Our target is a bacterial RNA 2',3'-cyclic phosphodiesterase, with this sequence: MPRLFTGIEVPESMADDLSRLQGGLSSARWIDPEDFHISLRFIGDVDVRTANDVADMLYAVKKRPLEVTLSGLGSFGGDKPRSLFIEVKQSQPLMELQAEQERIMRRVGLPPETRKFKPHVTLARLGRDASARDVADWIALRGLFLSRTFFVPRFVLFSAKEVVGGGPYLVEEAYTLAA

We started from this 126-residue nanobody: EVQLVESGGGVVQPGGSLRLSCAASGFTFSDYAMYWYRQAAGIERELIASILATGSTDYVKSVKGRFTISRDNSENTMYLQMNSLRAEDTGLYYCAKLNKSGILGRPSTRSGGLYWGQGTLVTVSS

Modelled complex:
């Protein structure tokens, strides 16, 4: 069964820029820059019928191309950090794109997403030996990351082989934004 | 190869009913959403109804409440029950399947188009 999610690809030049932030934390499993992405809607492990319906219904998205701005470093997991990321600025076009996909997934019959949408690009997954202090120090040493903006002409349906995340990710279908 | 064969069209008076059938072969019918399109003379084909592989249905506003899409996966057949027919329902009716095989890492070689049949003619006239 494929593990599916929707997302936005990170351009190669941007991925190269982000890759220069990686390293310097032994507890980290660094994401391959070719697998950098912004997740929009997690779908999960689905049967073939649901996967085909998801792919069909995503053509109903009618949104214009948008810009995405990468800005600050962060981590998820609080006192037990689980990942390192670059924050994506919450803009109205991006939040509306995600909300439209949420509506479509509900029409397909998927359960509603319960987590608040916090757009980001994951740089690393962190093992159990990662400390909140070490993560905070890693972020502080890189705290002058300058914001970056790129044009987003499409979103994609990704599949993943790995349950724990981190790629490789395959583009199963691409959807041009041209409202 | 994918084949879709529509049948059940004919001439009917306004207010009448027809039931269209779409016989499908060449793919695992139960795994895919299916669609009805129609084409009036001189106009582009328009989507009028859909039925998902998982069973959900949707309709354009002009047919909602009058038309019912259904499927029988054991017979590889989709249906369109058309009630309260109007003159503006006259046209050629097509069943369709999206041409995609890129799920599970197999990219489609077609440009995201449709497979469809030859159509069945519906004429609503007094």
């Amino acid at each position: 069964m494929p593990r599916l999610f929707t997302g936005i690809e990170v351009p190669e030049s941007m991925a190269d820029d982000l890759s220069r932030l990686q390293g310097g934390l032994s507890s980290a499993r660094w994401i391959d820059p070719e697998d950098f992405h912004i997740s929009l809607r997690f779908i999960g492990d689905v049967d073939v019928r649901t996967a085909n319906d998801v792919a069909d219904m995503l053509y109903a998205v009618k949104k214009r191309p948008l810009e995405v701005t990468l800005s600050g470093l962060g981590s998820f997991g609080g006192d037990k950090p689980r990942s390192l990321f670059i924050e994506v600025k919450q803009s109205q076009p991006l939040m509306e794109l995600q909300a439209e996909q949420e509506r479509i997934m509900r029409r397909v019959g998927l359960p509603p997403e319960t987590r608040k949408f916090k757009p980001h690009v994951t740089l690393a997954r962190l093992g159990r030996d990662a400390s909140a202090r070490d993560v905070a120090d890693w972020i502080a040493l890189r705290g002058l990351f300058l914001s970056r903006t790129f044009f987003v002409p499409r979103f994609v349906l990704f599949s993943a082989k790995e349950v724990v995340g981190g790629g490789p990710y395959l583009v199963e279908e691409a959807y041009t934004l041209a409202a | 190869e994918v084949q879709l064969v529509e049948s059940g069209g004919g001439v009917v008076q306004p207010g009448g009913s027809l039931r269209l059938s779409c016989a499908a072969s060449g793919f695992t019918f139960s795994d895919y959403a299916m669609y009805w399109y129609r084409q009036a003379a001189g106009i582009e084909r328009e989507l009028i109804a859909s039925i998902l592989a998982t069973g959900s249905t949707d309709y354009v506003k002009s047919v909602k409440g009058r038309f019912t899409i259904s499927r029988d996966n054991s017979e590889n057949t989709m249906y369109l029950q058309m009630n309260s027919l109007r003159a503006e329902d006259t046209g050629l009716y097509y069943c369709a399947k999206l041409n995609k095989s890129g799920i599970l890492g197999r990219p489609s070689t077609r440009s995201g188009g449709l497979y469809w049949g030859q159509g069945t003619l519906v004429t609503v006239s007094s």

The site lay mostly along a target helix running from V48 to Y59, which presents the charged R49, D53 and D56 beside the nonpolar A55 and M57. Target residues P2, R107, E172 and E173 lay around it. Numbering is sequential along each chain, with no antibody scheme. Every structure and outcome here was computed by comparing predicted interfaces, and none was measured. Each trial mutated the best design so far, which I'll call the reference.

## Trial 1: K100L

K100L in the binder's CDR3, when compared with the reference, produced far looser predicted binding. The lysine had formed a salt bridge with target D56, hydrogen-bonded to the backbone of N52 and rested against A55. With leucine, the binder could not be placed reliably. In this background, the polar contacts were apparently hard to spare.

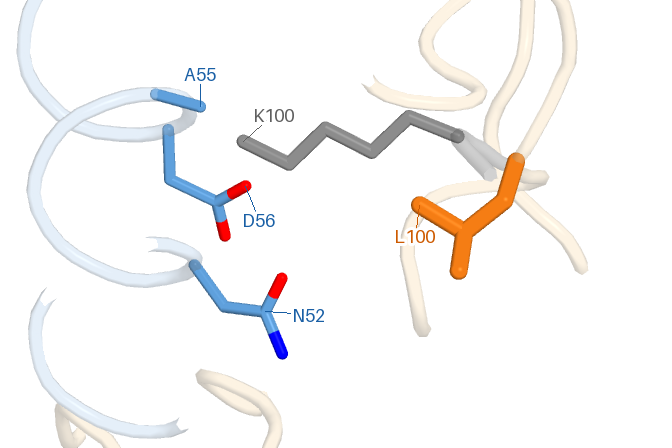
K100L laid onto the earlier design's pose, with the old side chain gray, the new one orange, and target N52, A55 and D56 blue. These views use one predicted model apiece and draw its polar contacts as dashes; some don't hold up in repeat predictions, and the text doesn't count them.

## Trial 2: K100D

The K100D variant probably bound far less strongly. No convincing complex emerged, and a likely reason is that aspartate put a negative charge beside target D56, where lysine had offered a positive one.

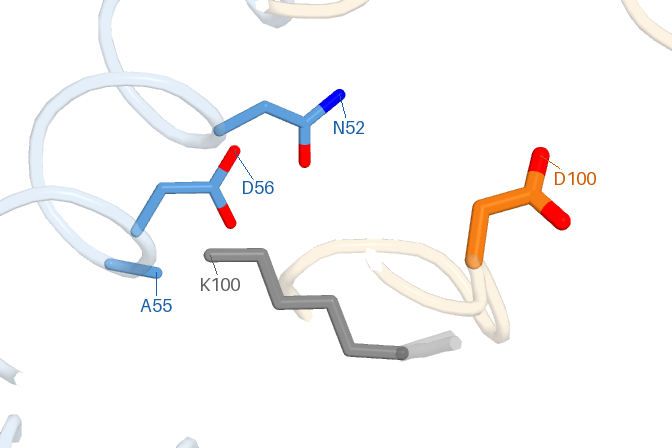
K100D with target N52, A55 and D56.

## Trial 3: T54N

The T54N variant showed much poorer predicted binding. In CDR2, the threonine had leaned on target R49 and hydrogen-bonded to D53 through both backbone and side chain. Asparagine can form hydrogen bonds too, yet the pose became uncertain, suggesting that threonine's shape and reach mattered.

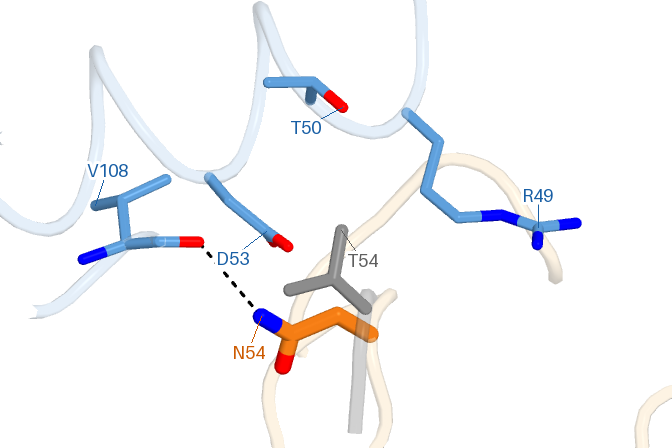
T54N with target R49, T50, D53 and V108.

## Trial 4: A53Y

Per the model, A53Y probably lowered affinity for the target sharply. The binder's alanine had sat against target R49, its backbone bonded to D53. The variant had no dependable pose, so I can only infer that the ring was too bulky. The starting design remained the reference.

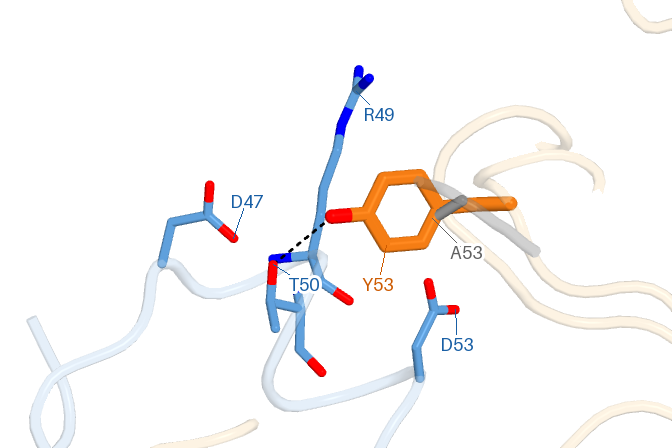
A53Y with target D47, R49, T50 and D53.

## Trial 5: S56I and L98R

S56I and L98R together produced tighter predicted binding than the reference. Binder R98 kept the leucine's packing against target D56 and Y59 and added a salt bridge to D56, while binder K100 lost its own bridge to that residue. In CDR2, S56 had only grazed target R107, and isoleucine brushed V108 and G109 as well. Arginine is the tempting explanation, but neither mutation was tested alone. Both were carried forward.

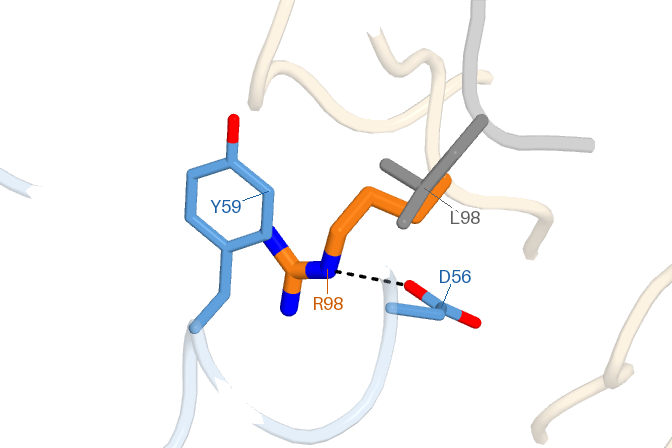
L98R with target D56 and Y59.

## Trial 6: A53G and S111F

The variant with A53G and S111F probably bound less strongly, by the model's estimate. Glycine kept the backbone bond to target D53 but gave up the packing against R49. Binder S111 had hydrogen-bonded to target Y59 and E173, whereas phenylalanine found no lasting contact. The salt bridge from binder R98 to target D56 also disappeared. Any of these losses could have contributed, and neither mutation was kept.

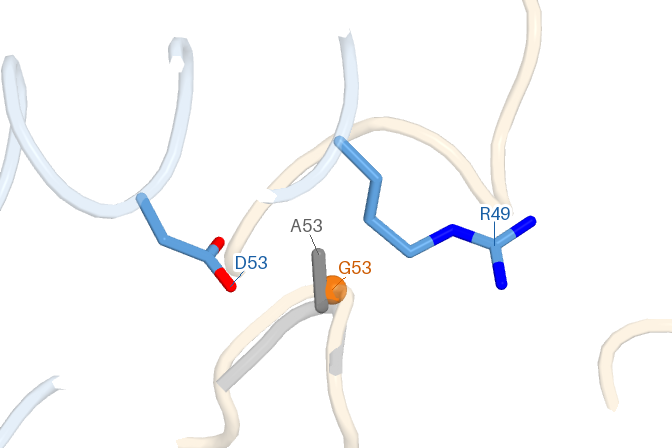
A53G with target R49 and D53.

## Trial 7: S111N

The S111N variant showed essentially unchanged predicted binding. Asparagine only skimmed target Y59 and E173, so the serine's hydrogen bonds to them seem to have been worth little. The reference kept its serine.

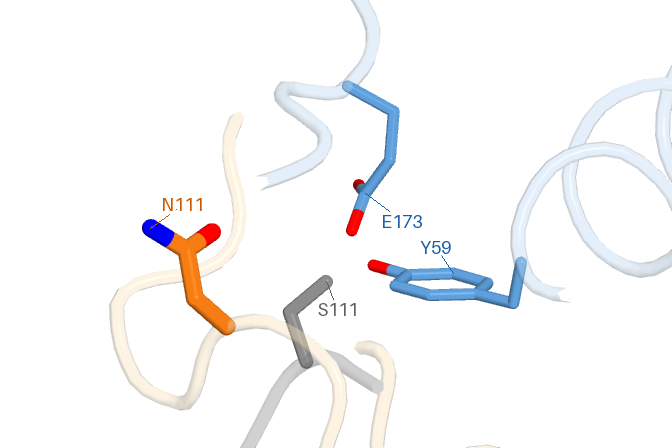
S111N with target Y59 and E173.

## Trial 8: A33N and S101R

Per the model, A33N with S101R probably lowered affinity a great deal. Binder A33 had lightly touched target D53 and D56, and binder S101 had hydrogen-bonded to target E173. You might expect arginine to suit that glutamate, but no trustworthy pose was found. Either larger side chain may have crowded the interface, and both were dropped.

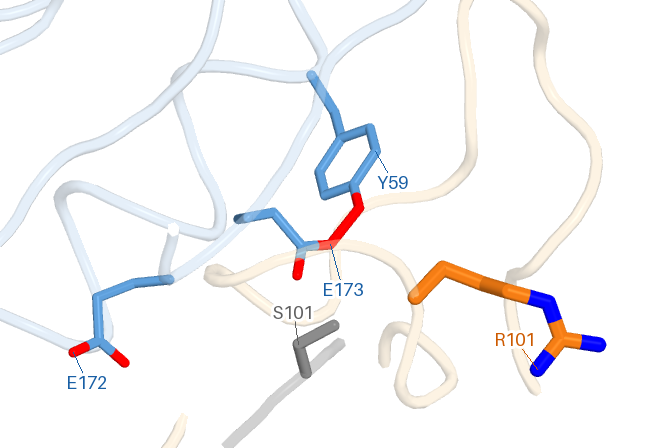
S101R laid onto the earlier design's pose, with target Y59, E172 and E173.

## Trial 9: D58L

D58L in CDR2, when compared with the reference, produced tighter predicted binding. The aspartate had formed a salt bridge with target R107; leucine instead settled against target M57. Exposed salt bridges often earn little because water competes for both charges, so covering methionine was plausibly the better bargain. L58 joined the reference.

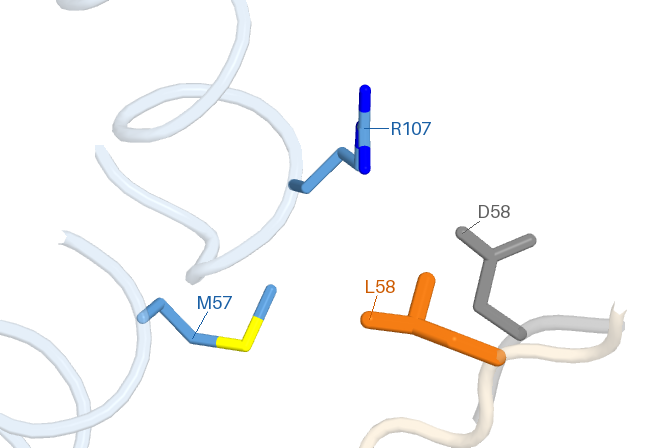
D58L with target M57 and R107.

## Trial 10: R98P and I103L

The variant with R98P and I103L was predicted to bind far less strongly. Binder R98 had lain against target D56 and Y59, and binder I103 against target P2, L4, A51, A55 and E172. Afterward, the binder's placement was uncertain. Proline may have distorted CDR3, or leucine's different branching may have fitted poorly. We can't separate them, and neither was retained.

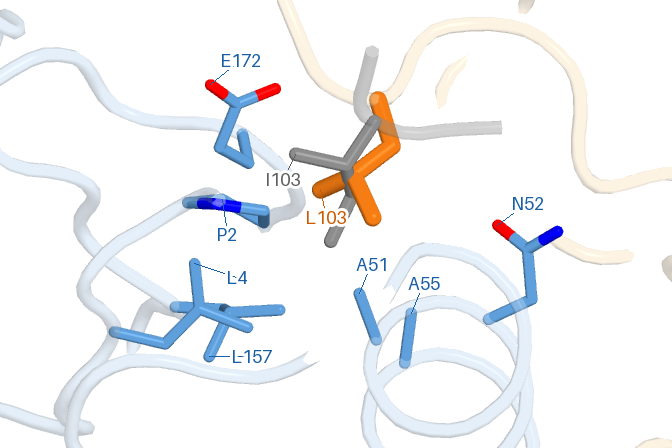
I103L with target P2, L4, A51, A55, E172 and their neighbours.

## Trial 11: K100L

The K100L variant showed much better predicted binding this time. In the reference, the lysine had only a glancing contact with target D56. Leucine nestled against target A55, D56 and Y59, and binder S101 gained a hydrogen bond to target E173.

Why did the same mutation fare so differently? In the first trial, K100 had supplied the salt bridge to target D56. Now binder R98 was available for that job, which probably freed position 100 for nonpolar packing. That is an inference, since binder positions 56 and 58 had changed too. This variant became the reference.

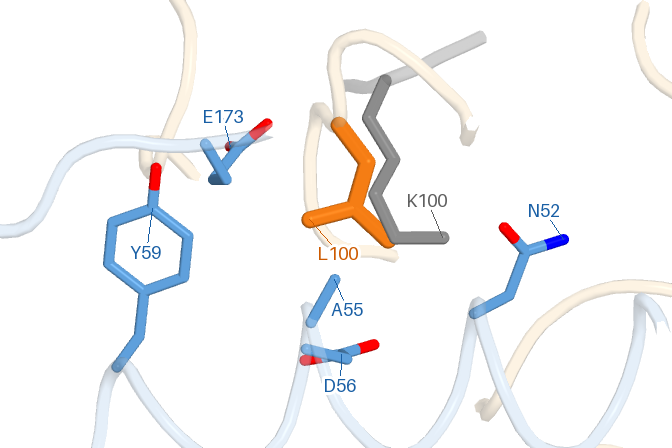
K100L with target N52, A55, D56, Y59 and E173.

## Trial 12: Y32H and R98Y

Per the model, Y32H with R98Y probably lowered affinity for the target. In CDR1, histidine scarcely reached target N52, against which the tyrosine had packed. Binder Y98 still met target D56 and Y59 but could not form the salt bridge. Packing was also lost between binder Y35 and target D56, and between binder I103 and target P2. This fits a need for positive charge near D56, without isolating it. The reference stood.

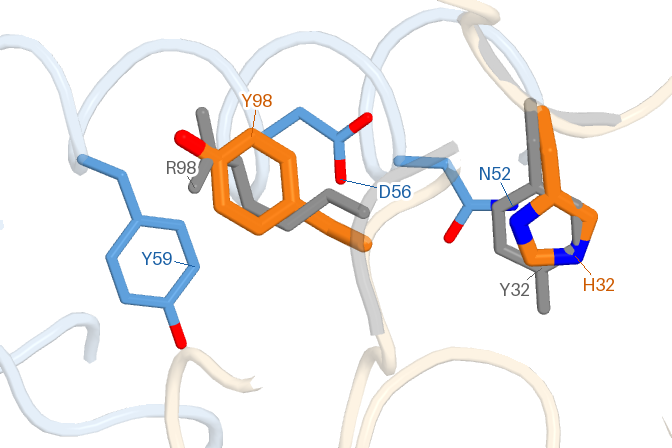
R98Y and Y32H with target N52, D56 and Y59.

## Trial 13: A33H

A33H in CDR1 produced far looser predicted binding than the reference. Alanine had made only faint contact with target D53 and D56, yet histidine left the complex without a reliable pose. There was probably little room for a ring so near the helix.

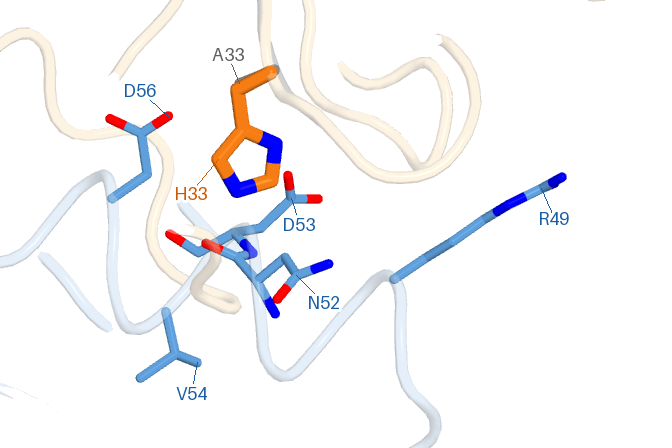
A33H laid onto the earlier design's pose, with target R49, N52, D53, V54 and D56.

## Trial 14: A53E and I103L

The variant with A53E and I103L was expected to bind far less strongly. Binder A53 had contacted target R49 and D53, and binder I103 had rested on target P2, A51 and E172. No clear pose remained. Glutamate might have paired with R49, but it also brought bulk and negative charge toward D53. Since I103L never appeared alone, its share is unknown. Both were set aside.

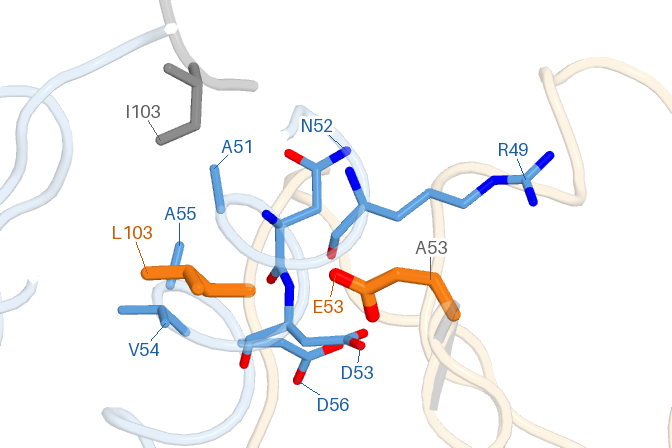
I103L and A53E laid onto the earlier design's pose, with target R49 and A51 through D56.

## Trial 15: S30W

The S30W variant showed about the same predicted binding. The backbone hydrogen bond to target R49 survived, while the serine's side-chain bond gave way to tryptophan packing against that arginine. The exchange appears to have been even, and S30 stayed.

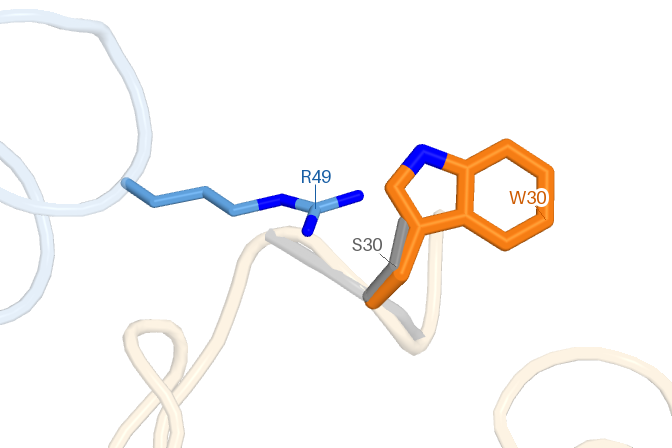
S30W with target R49.

## What the target wants

The best design was the one from trial 11, carrying S56I, D58L, L98R and K100L, and it was predicted to bind far better than the start. Here is its sequence: EVQLVESGGGVVQPGGSLRLSCAASGFTFSDYAMYWYRQAAGIERELIASILATGITLYVKSVKGRFTISRDNSENTMYLQMNSLRAEDTGLYYCAKRNLSGILGRPSTRSGGLYWGQGTLVTVSS

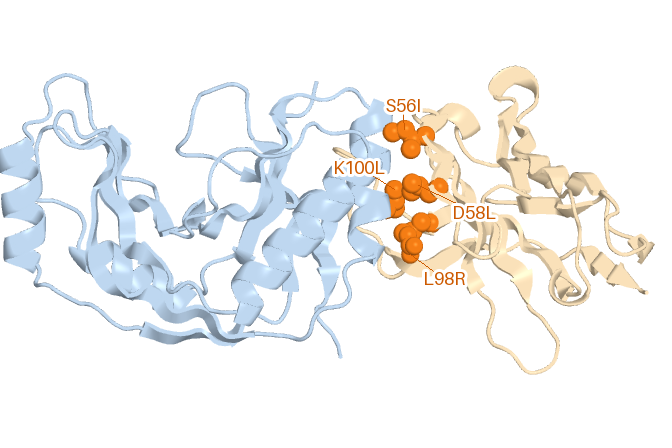
The whole final complex, with the target pale blue, the binder pale orange, and side chains that differ from the start as orange spheres.

The predictions favor a binder that pairs a positive charge with target D56 and covers the nearby helix with nonpolar side chains. Here that meant arginine at binder position 98, leucine at 100 against target A55 and Y59, and leucine at 58 against target M57. They also favor keeping the small A33 and A53, and T54 with its hydrogen bonds to target D53. Binder D31 paired with target R49, binder Y35 bonded to target D56, and binder S101, I103 and L104 held the region around target E172 and E173, though none of these was tested alone. Binder positions 30 and 111 each tolerated a substitution.

What the predictions discourage is bulk at binder positions 33 and 53, asparagine at 54, and removing or reversing the charge at 100 while target D56 has no other positive partner.